# Designing a minibinder against a Virgisporangium ECF sigma factor

The target is an RNA polymerase sigma-70 factor of the ECF subfamily, from Virgisporangium.

Target sequence: MTVHGVRPPIRQGVTSVHRERAFGVELCRRHAEALALVASVILANNDAADEVVSDTIAAACRFVDRPDPREVTHAQLARSVYHRCVGRLASRERFLWAWPERDADDCPSFGMSALTTLPISHRAAVALVLFGDHDLAQTATTLSLPLTVVTGHLRDALVKIHAQL

Starting binder: MMSEQEEETEDRLGDRLIELYDVLKEQIDLKDFTSEDNYEIAEELWEDLEIILERYRERREKRR

Backbone model:
Amino acid sequence: MTVHGVRPPIRQGVTSVHRERAFGVELCRRHAEALALVASVILANNDAADEVVSDTIAAACRFVDRPDPREVTHAQLARSVYHRCVGRLASRERFLWAWPERDADDCPSFGMSALTTLPISHRAAVALVLFGDHDLAQTATTLSLPLTVVTGHLRDALVKIHAQL
Amino acid sequence: MMSEQEEETEDRLGDRLIELYDVLKEQIDLKDFTSEDNYEIAEELWEDLEIILERYRERREKRR
Repeated sequence: MTVHGVRPPIRQGVTSVHRERAFGVELCRRHAEALALVASVILANNDAADEVVSDTIAAACRFVDRPDPREVTHAQLARSVYHRCVGRLASRERFLWAWPERDADDCPSFGMSALTTLPISHRAAVALVLFGDHDLAQTATTLSLPLTVVTGHLRDALVKIHAQL
Repeated sequence: MMSEQEEETEDRLGDRLIELYDVLKEQIDLKDFTSEDNYEIAEELWEDLEIILERYRERREKRR
């Protein structure tokens, strides 16, 4: 019985497709809810957030020779979510037509609506730390900011959360 | 009265803030920082979290 340790070298077929689908389902089960919170805090738009999460998980599935959900970390996926969010926001800014404030019915939740008044980098820092399984050093690396700046961003965000309490 | 979804979101936020509090305390206790400025700012952030967590705890108790 040769099984799990044997890499199928050139075979493409139904078994490979089933493994990719099962892998994607497991990534969604493990990560999707928290990643959606990351994207929602950054984008302030739940529909856009759901699209980013879906795209992130789909991309993670496309590059796998040996799919093992345990080798994909939440922090890796959250970093990918952040970069996709920045890409979307950069496209919006380039056209200068502001996306309207059509997120009012996406609803402020406790503590989260106050964060939408902060710059993107502040929102990203708090989102990655709270929902992206990033520590302070990882956050600084992902945002390409000094650690002291990241910590200050977190303090600013916590002030907003506290004021809403 | 809050909806069930709003209560679940608040609980998740509170749980994440507790985790951040614990991580920062561990880093402070181990002095795992590259500079004194980073250490001082981490302590200030940890103290801010303590205040916020007290408010979170009070809100959680009111829902019972």

All structures here are computed models, and every binding outcome is a prediction drawn from them rather than a measurement.

## 1. E44R, L49Y

In helix 2 of the starting binder, our reference, Glu44 forms a salt bridge with target Arg155 and Leu49 rests against target Leu158. The variant is expected to reduce affinity and is dropped. Its placement is uncertain, but Arg44 may repel Arg155, and tyrosine may be too bulky beside Leu158.

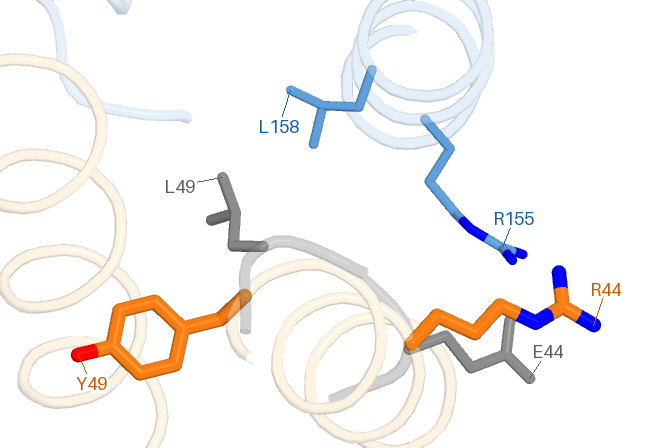
E44R and L49Y laid onto the reference pose near target Arg155 and Leu158, with old side chains gray, new ones orange and target residues blue. Dashes in these pictures mark polar contacts in a single prediction; the text follows the consensus of the predictions, so the two can differ.

## 2. T9A, N38Y

Binder Thr9, in helix 1, touches target Ser109, while Asn38, in helix 2, meets target Leu147. Together these substitutions are expected to reduce affinity, so the reference stays. No reliable pose emerges to explain the loss or assign it to either change.

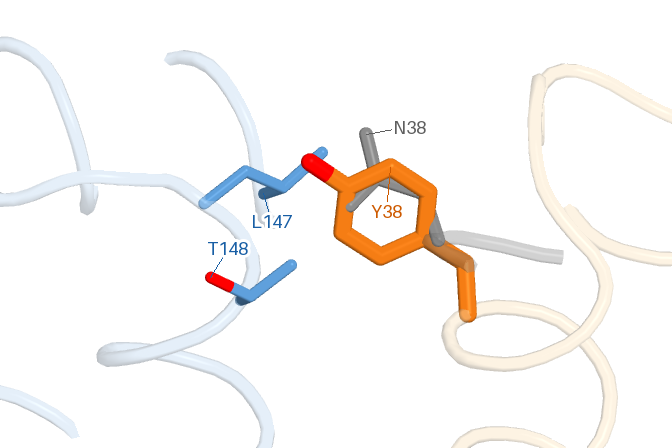
N38Y near target Leu147 and Thr148.

## 3. R16D, I52L

Arg16 in binder helix 1 lies against target Leu130 and Phe131, and Ile52 in helix 2 against target Leu158 and His162. We expect reduced affinity and discard the variant. The pose is unresolved, though a short, acidic aspartate seems a poor replacement for arginine's long stem on hydrophobic residues.

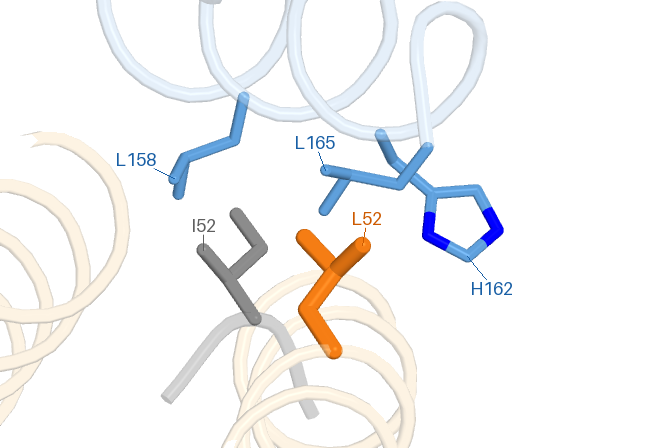
I52L near target Leu158, His162 and Leu165.

## 4. L13M, R16Q

Leu13 in binder helix 1 only grazes target Gly111, Leu130 and Phe131, the last two also contacted by binder Arg16. This pair is expected to reduce affinity and is not kept. The model cannot place it reliably. Losing length or positive charge at 16 could matter, but methionine may share the blame.

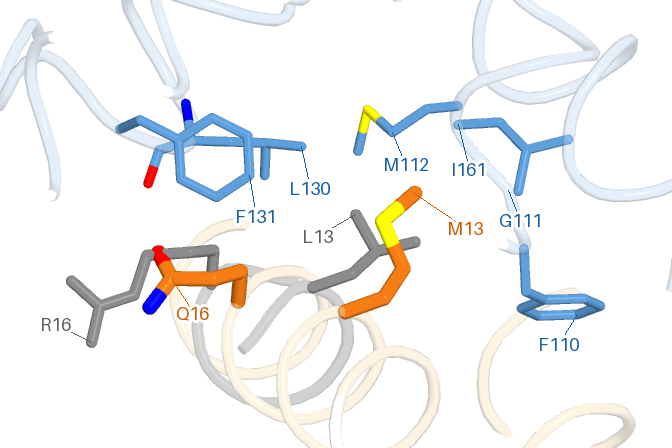
L13M and R16Q near target Met112, Leu130 and Phe131.

## 5. E44L, I52V

These substitutions replace binder Glu44, a salt-bridge partner of target Arg155, and Ile52, which touches target Leu158 and His162. The variant is expected to enhance affinity and becomes the reference.

Leu44 now lies against Arg155, and Val52 keeps both of isoleucine's contacts. Leucine may suit the nonpolar stem of arginine, while valine retains isoleucine's branching near the backbone with less bulk. Their contributions cannot be separated.

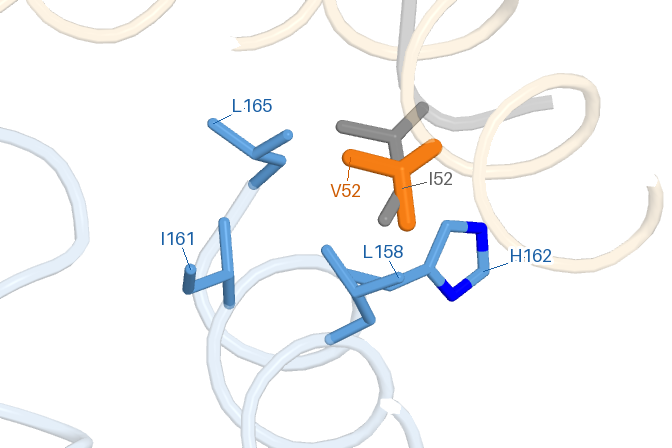
I52V near target Leu158, Ile161, His162 and Leu165.

## 6. V23A, R55K

Val23 in binder helix 1 has no lasting target contact. Arg55 in helix 2 touches target His162 and Leu165 and hydrogen-bonds to the Leu165 backbone. Enhanced affinity is expected, and both substitutions carry forward.

Lys55 keeps those contacts and adds a hydrogen bond to the His162 backbone, while binder Arg12 gains contact with target Leu37. Lysine's compact amino group may fit these backbone carbonyls well, although Ala23, still without a steady contact, could help indirectly.

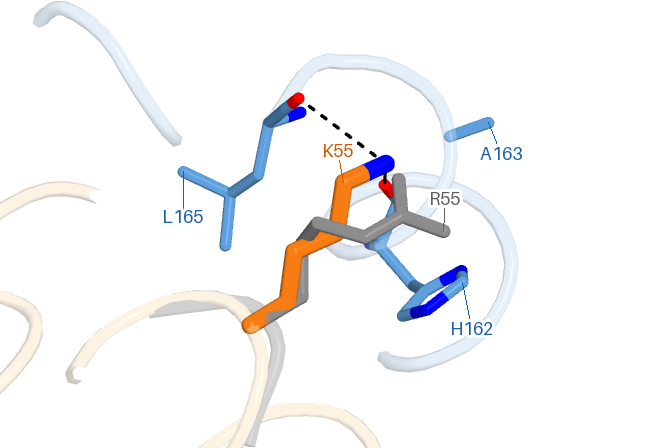
R55K near target His162, Ala163 and Leu165.

## 7. L45I, Y56W

In binder helix 2, Leu45 sits against target Thr151, Leu154 and Arg155, and Tyr56 against target Leu165. Affinity is expected to stay about the same, so the reference stands.

Both new residues keep the same partners, and binder Ile41 trades target Thr148 for Leu147. These sites seem to tolerate replacements of similar chemistry.

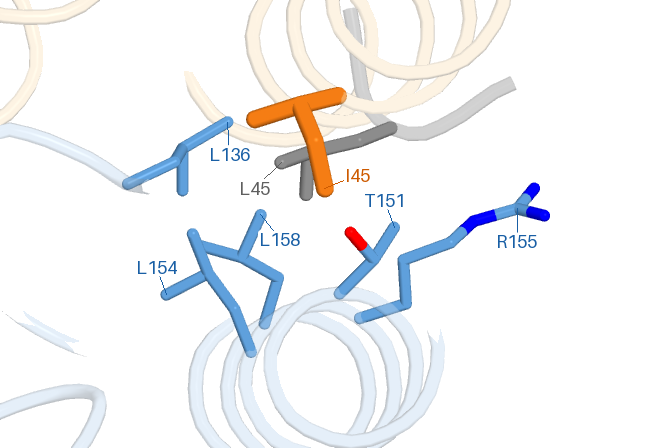
L45I near target Thr151, Leu154 and Arg155.

## 8. T9D, L17Y

In the reference, binder Thr9 touches target Phe110, and Leu17, also in helix 1, touches target Leu130. The variant is expected to reduce affinity sharply and is set aside. With no dependable pose, we can only infer that a charge beside Phe110 or a large ring beside Leu130 fits poorly.

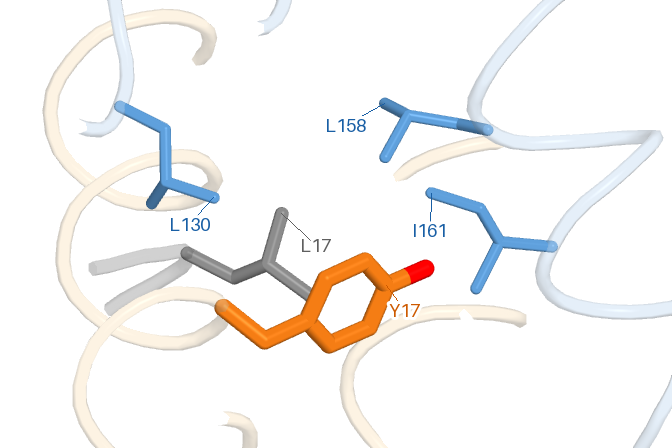
L17Y near target Leu130, Leu158 and Ile161.

## 9. E6W, I41L

Glu6 in binder helix 1 brushes target Phe110, and Ile41 in helix 2 rests on target Thr148 and Thr151. Little change in affinity is expected, and we keep the reference.

Trp6 reaches target Gly111, and Leu41 retains both threonines. Binder Glu10 gains contact with target Leu165 and binder Arg59 hydrogen-bonds to its backbone, but binder Arg12 loses target Leu37. The gains and losses may offset each other.

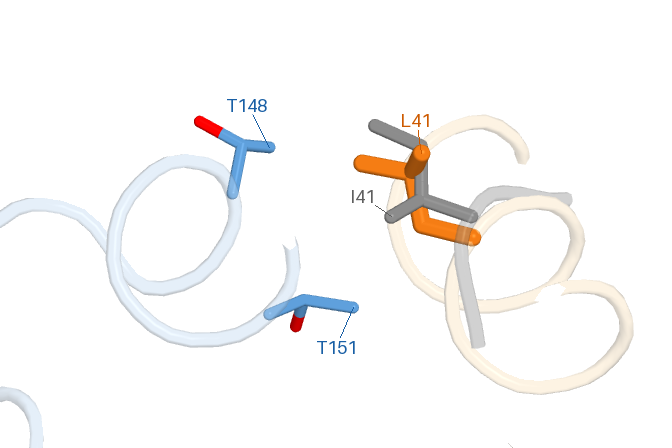
I41L near target Thr148 and Thr151.

## 10. L44P, V52A

Binder Leu44 lies along target Arg155, and Val52 meets target Leu158 and His162. These substitutions are expected to reduce affinity greatly and are not adopted. The binding pose is uncertain. Proline lacks the backbone NH that a helix needs and probably distorts helix 2, while alanine may leave a gap beside Leu158.

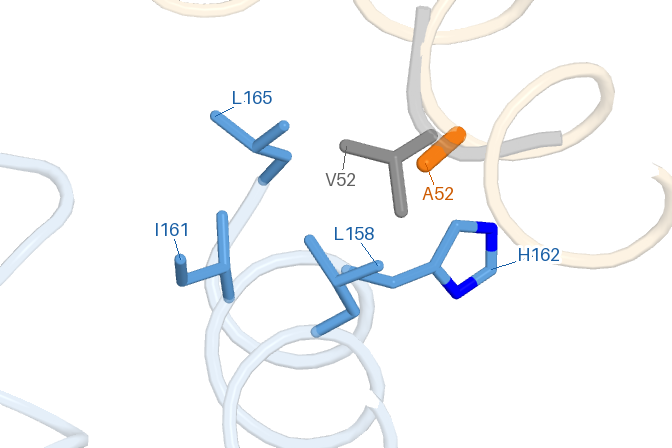
V52A laid onto the reference pose near target Leu158 and His162.

## 11. T34A, R64Q

Thr34 lies in the loop between the binder's helices and Arg64 at its C-terminus, and neither contacts the target consistently. The pair is expected to enhance affinity, giving a new reference. Ala34 and Gln64 make no steady contact either, so the interface does not explain the gain.

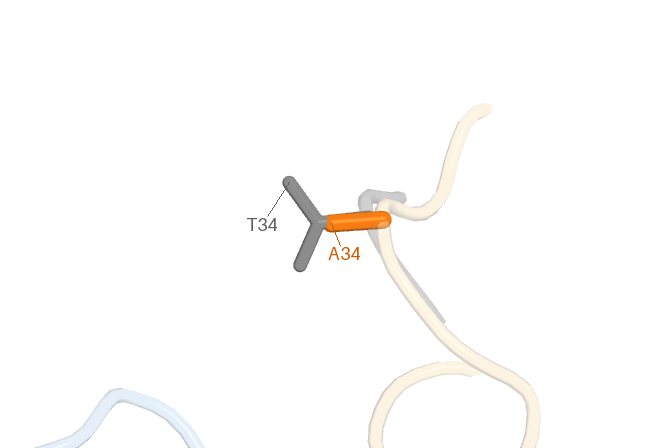
T34A, with no target residue close enough to be drawn.

## 12. E10I, R16W

Glu10 in binder helix 1 touches target Phe110. Binder Arg16 lies against target Leu130 and Phe131 and hydrogen-bonds to the Leu130 backbone. We expect much reduced affinity and retain the reference.

The binder shifts: Ile10 meets target Leu165, and Trp16 touches Phe110, Leu130 and Phe131 without the hydrogen bond. Binder Met2, Arg12 and Leu17 lose target Phe110, Leu37 and Leu130, respectively. The larger hydrophobic surface may come at the cost of displacing helix 1.

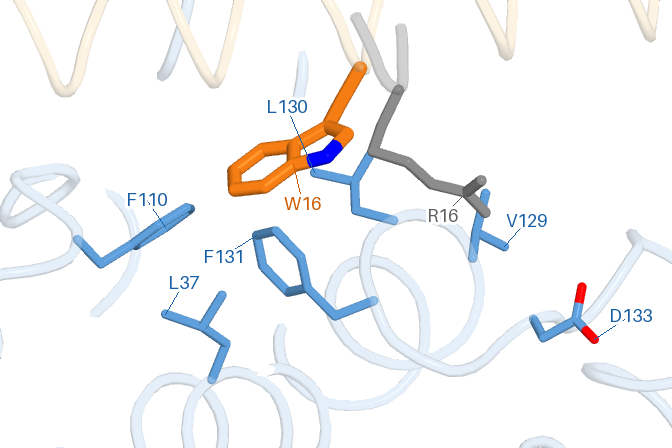
R16W near target Phe110, Leu130 and Phe131.

## 13. E10M, R16M, L17F, R59Q

Binder Glu10 contacts target Phe110, Arg16 contacts target Leu130 and Phe131, and Leu17 shares Leu130. Arg59, late in helix 2, touches target Phe110 and Leu165. A large reduction in affinity is expected, so none of these substitutions is kept.

No trustworthy pose is found. Losing the charge at 16 and placing a ring at 17 both echo earlier setbacks, but no single cause is isolated.

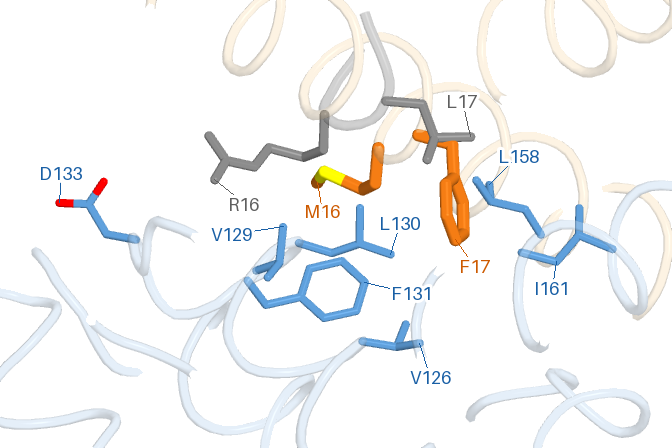
R16M and L17F near target Val129, Leu130 and Phe131.

## 14. L17A, I41G

Binder Leu17 rests on target Leu130, and Ile41 on target Thr148 and Thr151. Trimming both is expected to reduce affinity markedly, and the reference is unchanged. Although the pose is undetermined, both helices probably lose hydrophobic contact, and glycine may also loosen helix 2.

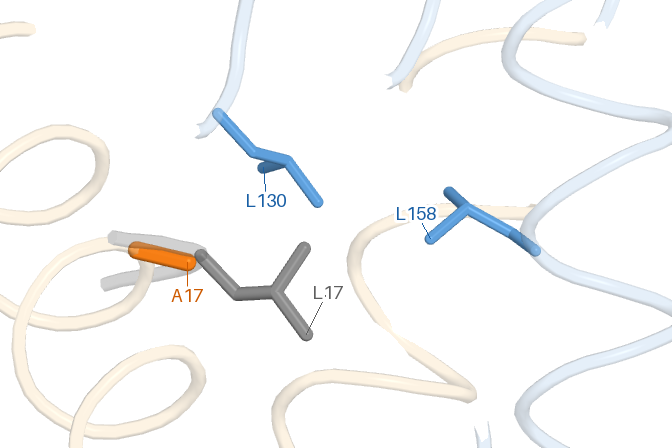
L17A laid onto the reference pose near target Leu130 and Leu158.

## 15. E6D, K55R

Binder Glu6 now touches target Ser109, while Lys55 contacts target His162 and Leu165 and hydrogen-bonds to both backbones. Expected affinity is essentially unchanged, and the variant is not carried forward.

Asp6 meets target Phe110. Arg55 keeps both partners but hydrogen-bonds only to Leu165. Either basic residue seems to serve, which cautions against crediting lysine alone for the gain in variant 6.

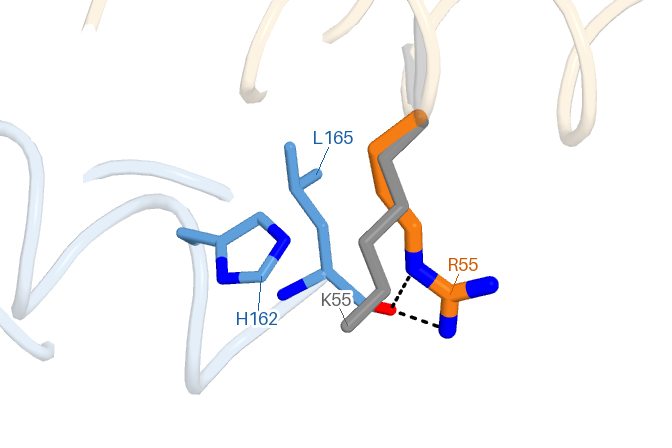
K55R near target His162 and Leu165.

## 16. E7V, T9A, R16K, N38Y

In binder helix 1, Glu7 has no persistent target contact, Thr9 skims target Ser109, and Arg16 touches target Leu130 and Phe131, hydrogen-bonding to the Leu130 backbone. In helix 2, Asn38 meets target Leu147. The combination is expected to enhance affinity and becomes the reference.

Ala9 settles against target Ser109 and Phe110, and Tyr38 spans target Leu136 and Leu147. Lys16 keeps both partners without the hydrogen bond, Val7 makes no steady contact, and binder Ile51 loses target His162. Broader hydrophobic contact, with a long basic residue preserved at 16, may explain the gain. Yet T9A and N38Y fared worse in variant 2, so their effect appears to depend on the surrounding sequence.

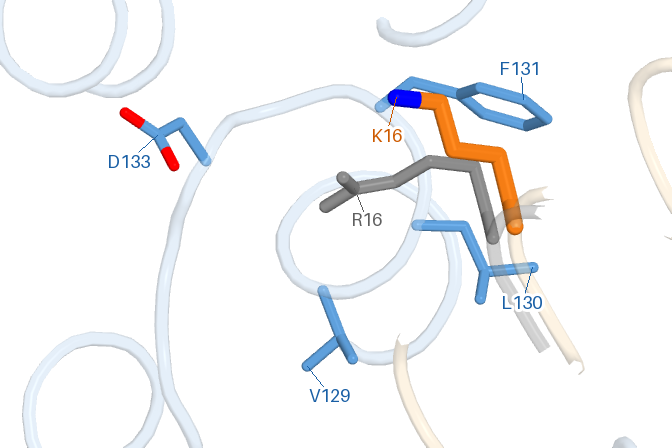
R16K near target Val129, Leu130, Phe131 and Asp133.

## 17. L20G, L24P, D48N, Y56Q

In binder helix 1, Leu20 contacts target Val129 and Leu24 grazes target Leu136. In helix 2, Asp48 forms a salt bridge with target Arg155 and Tyr56 lightly touches target Leu165. The variant is expected to reduce affinity severely and is dropped.

It cannot be placed with confidence. Glycine and proline probably destabilize helix 1, and neutral asparagine cannot preserve the salt bridge.

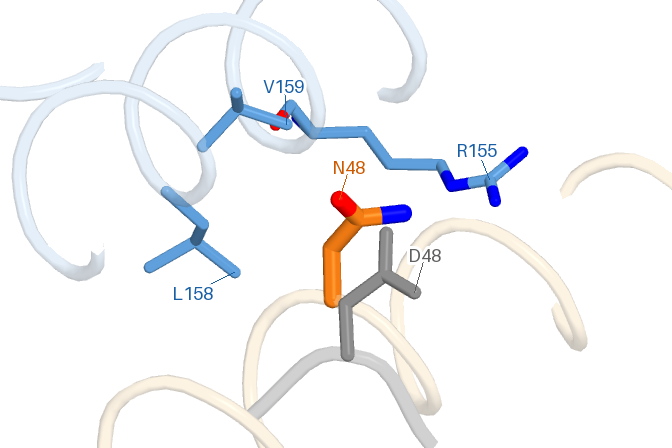
D48N laid onto the reference pose near target Arg155, Leu158 and Val159.

## The best design and what the target favors

Variant 16 is the best design, carrying E7V, T9A, R16K, V23A, T34A, N38Y, E44L, I52V, R55K and R64Q. Its interface is modeled with confidence, and it is expected to enhance affinity greatly over the starting binder.

Final binder: MMSEQEVEAEDRLGDKLIELYDALKEQIDLKDFASEDYYEIAELLWEDLEIVLEKYRERREKRQ

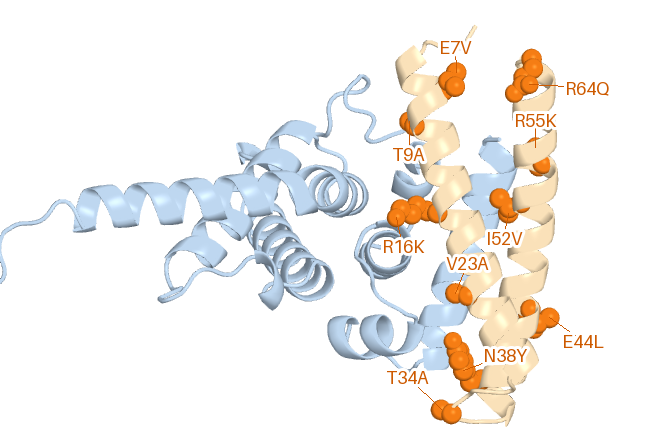
The final complex, with the target pale blue, the binder pale orange and side chains that differ from the start as orange spheres.

The predictions favor two intact helices presenting a largely hydrophobic face, though every variant changes several residues, so individual preferences are inferred.

On binder helix 1, they favor leucines at 17 and 20 against target Leu130 and Val129, and lysine or arginine at 16 across target Leu130 and Phe131. Binder Met2, Ala9 and Glu10 gather around target Phe110, Leu13 meets target Met112, and Arg12 pairs with target Glu33.

On helix 2, they favor leucine or isoleucine at 41 and 45 along target Thr148, Thr151 and Leu154, with Leu44 and an acidic Asp48 sharing target Arg155. Binder Leu49 and Val52 cover target Leu158, lysine or arginine at 55 reaches the backbone of target Leu165, and Arg59 bridges target Phe110 and Leu165. Tyrosine at 38 suits target Leu136 and Leu147, depending on context.

The predictions argue against proline or glycine within the helices, aromatic rings or alanine at 17, and nonbasic residues at 16. They also disfavor arginine at 44 together with tyrosine at 49, and aspartate at 9 and alanine at 52 remain suspect.